User: What surface does this antibody Fv cover on its target, a PE domain-containing protein from Amycolatopsis?
Target: MATGGADPAGSGFAMDAAGLTAVIRLWEDQLAQVVADGREIEEILAVFRAPGTDPASVEYAAAGADSLRTLREQNESMRRYVQDYLGRLRTARDRTVEADRANADLGRLR
Starting design: VH: QVQLQESGGDLVKPGGSLRLSCAASGFTFSSYGMNWVRQAPGKGLEWLSSIFFYINFINYADSVKGRFTISRDNAKNSLYLQMNSLRAEDTAVYYCARGYGDSIDDLALDYWGQGTLVTVSS VL: QSALTQPPSASGSPGQSVTISCTGTSSDVGGMDDVSWYQQHPGKAPKLMIYEVSKRPSGVPDRFSGSKSGNTASLTVSGLQAEDEADYFCSSLDPWLNGVFGGGTKLTVL

Here is the predicted structure of the unmutated complex.
Amino acid sequence: MATGGADPAGSGFAMDAAGLTAVIRLWEDQLAQVVADGREIEEILAVFRAPGTDPASVEYAAAGADSLRTLREQNESMRRYVQDYLGRLRTARDRTVEADRANADLGRLR
Amino acid sequence: QVQLQESGGDLVKPGGSLRLSCAASGFTFSSYGMNWVRQAPGKGLEWLSSIFFYINFINYADSVKGRFTISRDNAKNSLYLQMNSLRAEDTAVYYCARGYGDSIDDLALDYWGQGTLVTVSS
Amino acid sequence: QSALTQPPSASGSPGQSVTISCTGTSSDVGGMDDVSWYQQHPGKAPKLMIYEVSKRPSGVPDRFSGSKSGNTASLTVSGLQAEDEADYFCSSLDPWLNGVFGGGTKLTVL
Repeated sequence: MATGGADPAGSGFAMDAAGLTAVIRLWEDQLAQVVADGREIEEILAVFRAPGTDPASVEYAAAGADSLRTLREQNESMRRYVQDYLGRLRTARDRTVEADRANADLGRLR
Repeated sequence: QVQLQESGGDLVKPGGSLRLSCAASGFTFSSYGMNWVRQAPGKGLEWLSSIFFYINFINYADSVKGRFTISRDNAKNSLYLQMNSLRAEDTAVYYCARGYGDSIDDLALDYWGQGTLVTVSS
Repeated sequence: QSALTQPPSASGSPGQSVTISCTGTSSDVGGMDDVSWYQQHPGKAPKLMIYEVSKRPSGVPDRFSGSKSGNTASLTVSGLQAEDEADYFCSSLDPWLNGVFGGGTKLTVL
């Protein structure tokens, strides 16, 4: 059982490249779901129309479109957060691989 | 040795269908994302579709969405592209290409086949 | 029109350095953290030269280097040789994780 799972930068925590790969894959599944949701929001926005031409119908559609645009913005923020976090995980994995190669004396220096 | 070999390119009429195959060897096919990319004569590269290996994630370019279907058969080490409702603008060399890493948010195509020519003409 | 813009041509004399740019239009591409570069000689399949902005696959000479600043990625070819004469394409993912290629740059060695 990992003792330092909540503190990856602290003492008592060790995660190898294989462990980081497993975490990265879980977050990539989340990214796929966020992207799929974003596509759905765009498809709805593309066809969203007022139910009639009267002023009440037009105002209702405008409010609905504003709510959908807010949802799109929230979805985009979530996607960027997940992508940024994945970037940090991959950097950590790259550093782990580089440290292992340096320690193994196999000498690939570039 | 990583090798990818496309086949199935042909001359077809507009509205027709064609199925491309890509035979893979020299690597564990089931552990890599795979892609189709095309290049019209004298033109640049156009990414068409990706299919991943550890999650059910398939993407299509808008230009082919709804007409083309990517699939894979890991038991046969093969990638496929079913092309329906073909148009003159689908005329191109079609490449299969292997994704470098295991990431859905990083497109790096480290090995390519030699391509197969599809011509759509009356 | 591609969401990634490259100059249509570039040139240099043997031994010089040439830089090819790849600029993403604002909302049509991601953060440009996944830019790849491909070399294509006439009649041949593309070859991956750079991935993840600046990383070189095994077997690619170190005179090929990549970088980015803001939304512009750059491929630099130093010590230019006749065999470097080819078309060069950048690639990245858009926010929907769809692939995008630049229009290509024809590099001429004078």

Reply: It covers a helical face with a nonpolar patch, Leu31, Ala32 and Val35, bordered by charged residues such as Arg25, Glu28, Arg39, Glu42, Arg90 and Arg93. Numbering is sequential along each chain, and binder residues are marked VH or VL. Every structure and binding effect here, however plausible, is a prediction rather than a measurement.

User: VH Phe57 to Tyr with VL Asn98 to Arg: keep or toss, binding-wise?

Reply: Either; predicted binding is about the same, so the starting design remains the running best. VH Tyr57 keeps the ring's contact with target Ala32 and also reaches Ala36, while VL Arg98 gives up the asparagine's hydrogen bond to target Arg39. The effects may cancel, or both may be small.

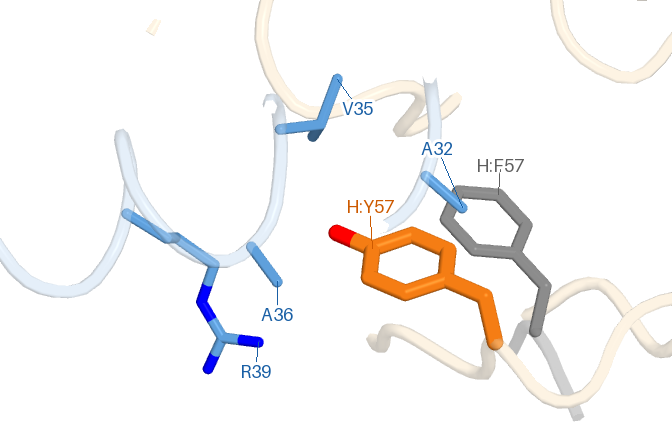
VH Phe57 to Tyr near target Ala32 and Ala36, with the old side chain gray, the new one orange and target residues blue. Only one of the repeated predictions is pictured each time, with dashes for its possible hydrogen bonds; the text goes by what most predictions agree on, which may be fewer bonds.

User: I only have budget for variants that improve binding. Does VH Asp105 to Val qualify?

Reply: It doesn't; predicted binding is flat. In CDR-H3, the aspartate forms a salt bridge with target Arg90 and touches Leu31, but sits near the like-charged Glu28. Valine simply rests against Arg90, which now pairs with VH Asp106 and VL Glu52. Those substitutes and the relief from repulsion may offset the loss.

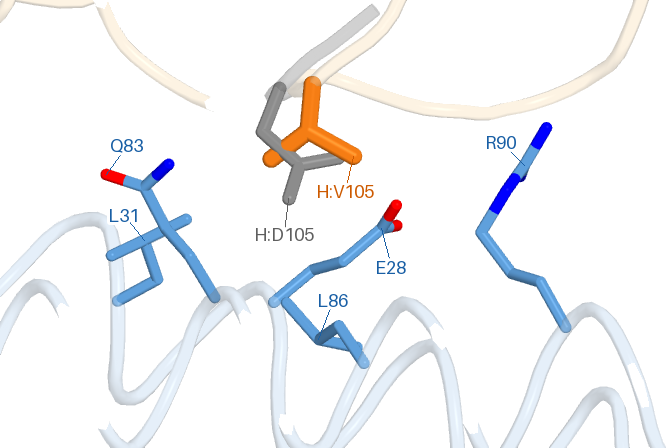
VH Asp105 to Val among target Glu28, Leu31 and Arg90.

User: Describe the change in predicted affinity from VH Asp105 to Thr.

Reply: Predicted affinity holds steady. Threonine trades the salt bridge for a hydrogen bond to target Arg90 and takes the negative charge away from Glu28. As with valine, that charge seems dispensable.

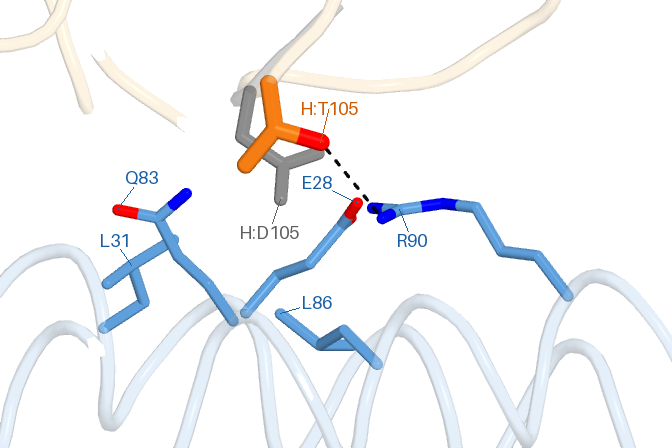
VH Asp105 to Thr among target Glu28, Leu31 and Arg90.

User: Does the VH Tyr54 to Lys variant lose or gain affinity relative to the running best?

Reply: It is predicted to lose affinity. This CDR-H2 tyrosine lies against target Arg25 and hydrogen-bonds to Glu28. Lysine still touches Arg25, but brings a like charge and drops the hydrogen bond, which probably explains the decline. VH Asp102 also loses its salt bridge to target Arg93.

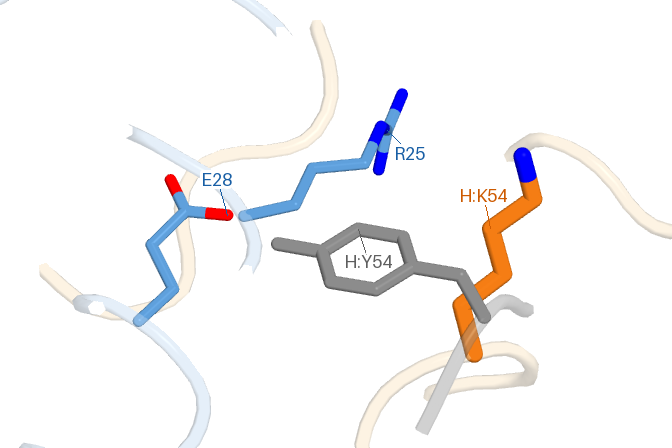
VH Tyr54 to Lys beside target Arg25 and Glu28.

User: Is the VL Trp96 to His variant going to bind the target worse?

Reply: Yes, far worse in the prediction. This CDR-L3 tryptophan spreads over target Val35, Arg39 and Glu42, and its backbone hydrogen-bonds to Arg39. The variant has no reliable modelled position, so its contacts are unknown. Histidine may be too small and polar to cover that surface.

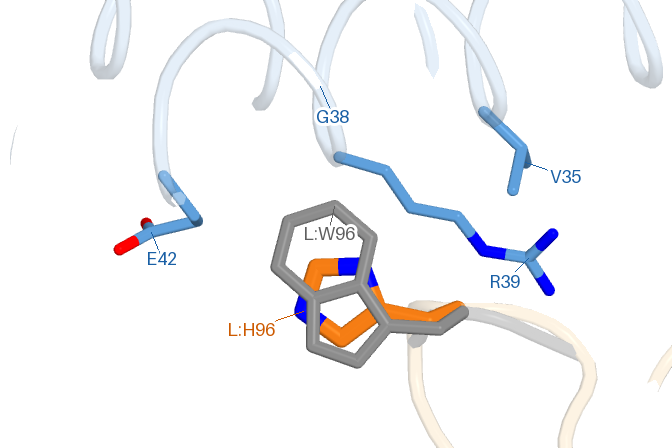
VL Trp96 to His, laid onto the earlier design's pose, near target Val35, Arg39 and Glu42.

User: Does VH Phe53 to Asp with VH Asp105 to Phe improve complementarity at the interface?

Reply: No, predicted binding worsens sharply, and the Fv cannot be placed with confidence. The pair removes a ring from target Arg25 and puts a bulky one where aspartate met Leu31 and Arg90. Lost packing or crowding could be responsible, but neither swap can be singled out.

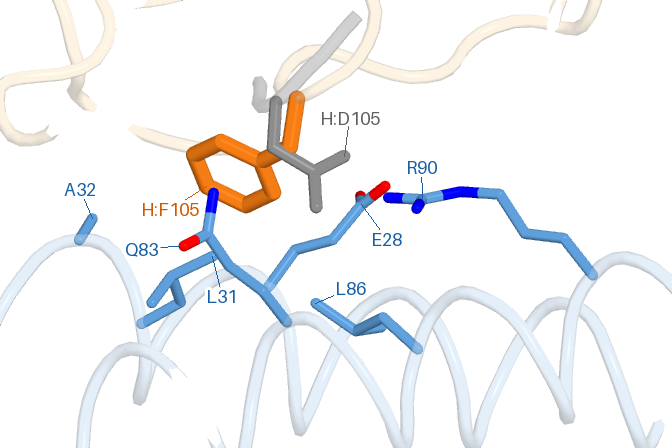
VH Asp105 to Phe, one of the two swaps, near target Glu28, Leu31 and Arg90.

User: VH Asp102 to Glu: keep or toss?

Reply: Either, as predicted binding is essentially unaffected. The CDR-H3 aspartate pairs with target Arg25 and Arg93, whereas the longer glutamate pairs only with Arg93. VH Ser103 also loses its hydrogen bond to target Glu28. Apparently neither that bond nor the Arg25 bridge contributes much.

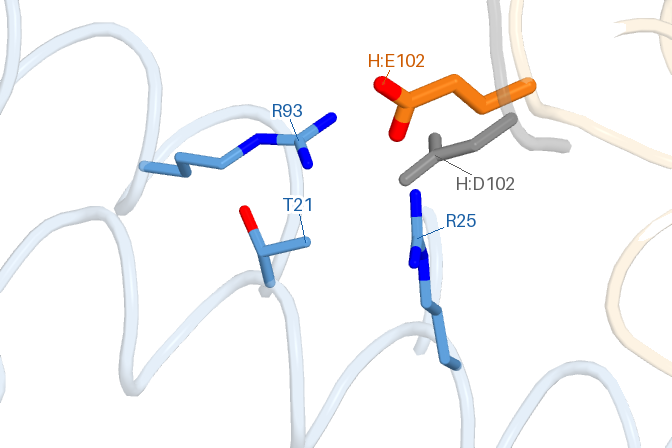
VH Asp102 to Glu near target Arg25 and Arg93.

User: Does VH Asp105 to Gly earn a place in a budget for improved binders?

Reply: It doesn't; predicted binding falls steeply, and no trustworthy arrangement emerges. Glycine removes the side chain that met target Leu31 and Arg90. Since valine and threonine are tolerated, the lost charge is an unlikely cause. An empty space or a floppier loop fits better.

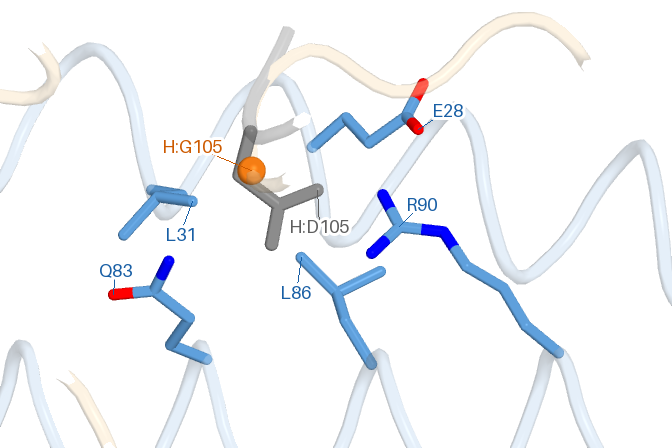
VH Asp105 to Gly among target Glu28, Leu31 and Arg90.

User: What happens to predicted affinity with VH Ser103 to Ala?

Reply: Predicted affinity rises, and this variant becomes the running best. The CDR-H3 serine hydrogen-bonds to target Glu28 and Arg90, while alanine only grazes them. Nearby, VH Asp105 gains a hydrogen bond to target Gln83, though VH Phe53 slips off Arg25. The contacts don't fully explain the gain; perhaps the hydroxyl's bonds do not repay the cost of shedding water.

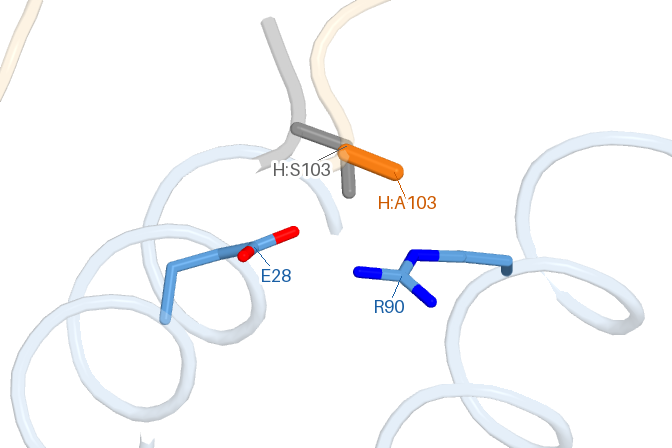
VH Ser103 to Ala beside target Glu28 and Arg90.

User: Against that running best, does VH Ile104 to Phe with VL Leu97 to Gly gain or lose affinity?

Reply: It loses a great deal of predicted affinity, and its placement is uncertain. VH Ile104 sits on target Glu28, Leu31 and Ala32, and VL Leu97 on Leu31 and Val35, so both swaps alter the cover over the nonpolar patch. Phenylalanine might crowd it or glycine might leave it bare; this variant cannot say which.

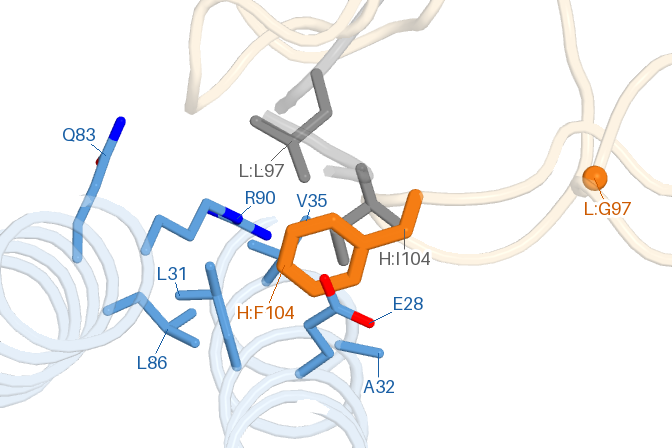
VH Ile104 to Phe and VL Leu97 to Gly around target Leu31, Ala32 and Val35.

User: Will VH Phe57 to Leu bind worse?

Reply: No, about equally by prediction, and the running best stands. Leucine touches target Ala32 just as phenylalanine does, although VL Leu97 loses touch with target Leu31. This small nonpolar contact in CDR-H2 seems not to need a ring.

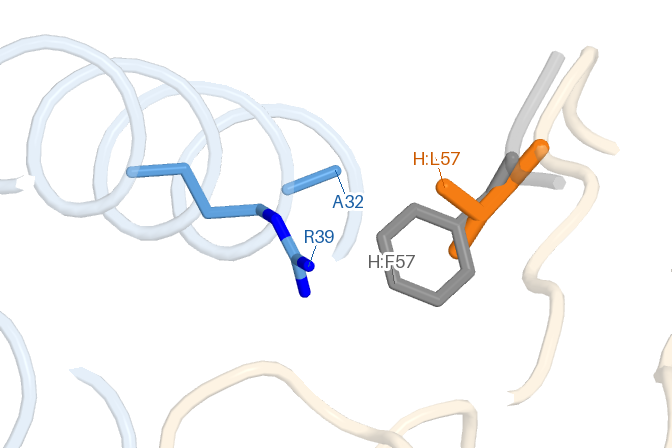
VH Phe57 to Leu near target Ala32 and Arg39.

User: Does VH Ile104 to Arg with VH Asp105 to Val make a better fit with the target?

Reply: No, predicted binding is much worse, with no dependable model of the complex. Arginine puts a long, charged chain where isoleucine met target Leu31 and Ala32, and valine cannot keep the aspartate's bonds to Gln83 and Arg90. Valine alone is tolerated in the starting design, so suspicion falls on arginine, though VH Ala103 makes that comparison imperfect.

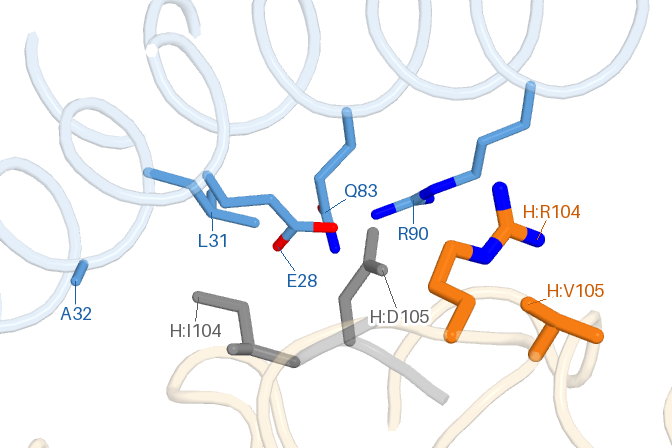
VH Ile104 to Arg and VH Asp105 to Val, laid onto the earlier design's pose, near target Glu28, Leu31 and Arg90.

User: VH Ile104 to Thr with VL Trp96 to Tyr: keep or toss?

Reply: Toss; predicted binding drops heavily, and where the Fv sits is unclear. Each swap brings a smaller, hydroxyl-bearing side chain to a packing site, one at target Leu31 and Ala32, the other at Val35, Arg39 and Glu42. Either could weaken the nonpolar contact.

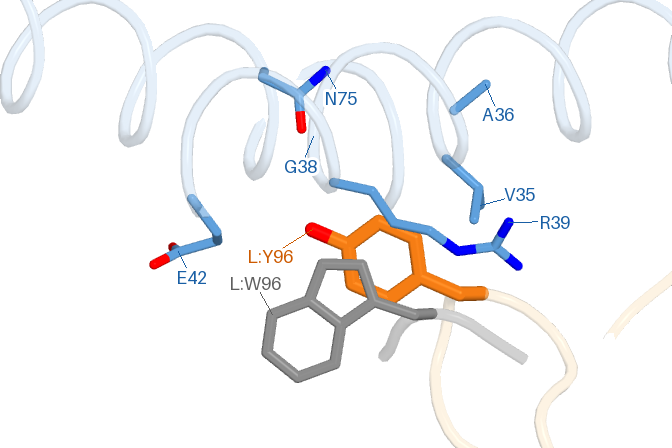
VL Trp96 to Tyr, laid onto the earlier design's pose, near target Val35, Arg39 and Glu42.

User: My budget still covers only improvements. Does VL Pro95 to Arg with VL Trp96 to Phe qualify?

Reply: It qualifies; predicted binding goes up, making this the running best. Proline hardly reaches target Val35 and Arg79, whereas arginine lies along Glu42 and Arg79 and forms salt bridges with Glu42 and Glu76, despite the like-charged Arg72 nearby. Phenylalanine preserves the tryptophan's packing against target Val35, Arg39 and Glu42 and adds Gly38. The new bridges are a plausible source of the gain, but neither swap appears alone.

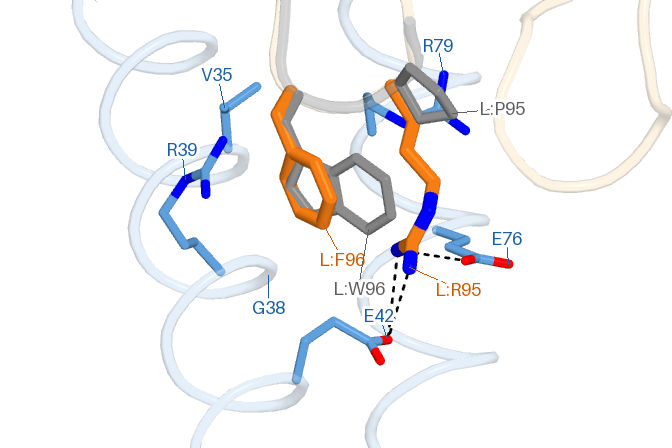
VL Pro95 to Arg and VL Trp96 to Phe near target Val35, Glu42, Glu76 and Arg79.

User: Which design is best overall, and what does this target want from a binder?

Reply: The best carries VH Ser103 to Ala, VL Pro95 to Arg and VL Trp96 to Phe. Its predicted binding is far better than the starting design's, with moderate confidence in the modelled interface.
Final design: VH: QVQLQESGGDLVKPGGSLRLSCAASGFTFSSYGMNWVRQAPGKGLEWLSSIFFYINFINYADSVKGRFTISRDNAKNSLYLQMNSLRAEDTAVYYCARGYGDAIDDLALDYWGQGTLVTVSS VL: QSALTQPPSASGSPGQSVTISCTGTSSDVGGMDDVSWYQQHPGKAPKLMIYEVSKRPSGVPDRFSGSKSGNTASLTVSGLQAEDEADYFCSSLDRFLNGVFGGGTKLTVL

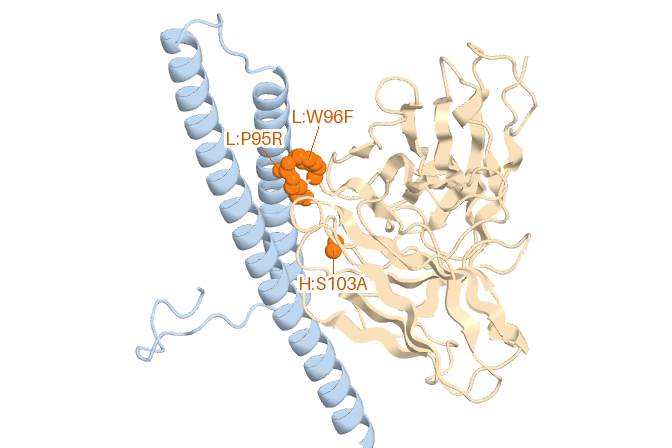
The whole final complex, with the target pale blue, the binder pale orange and side chains that differ from the start as orange spheres.

Reply: The predictions favor nonpolar cover over target Leu31 and Val35, supplied by VH Ile104, VL Leu97 and a hydrophobic ring at VL position 96. Around that core, they favor VH Tyr54 against target Arg25 and Glu28, alanine over serine at VH 103 and, together with VL Phe96, an arginine at VL 95 reaching target Glu42 and Glu76. There is more freedom at VH 57, which takes Phe or Leu, at VH 102, where either acid pairs with target Arg93, and at VH 105, which accepts Asp, Val or Thr beside target Arg90.

They disfavor lysine at VH 54, histidine at VL 96 and glycine at VH 105. Replacing VH Ile104 also looks risky, although it is only ever changed alongside another residue.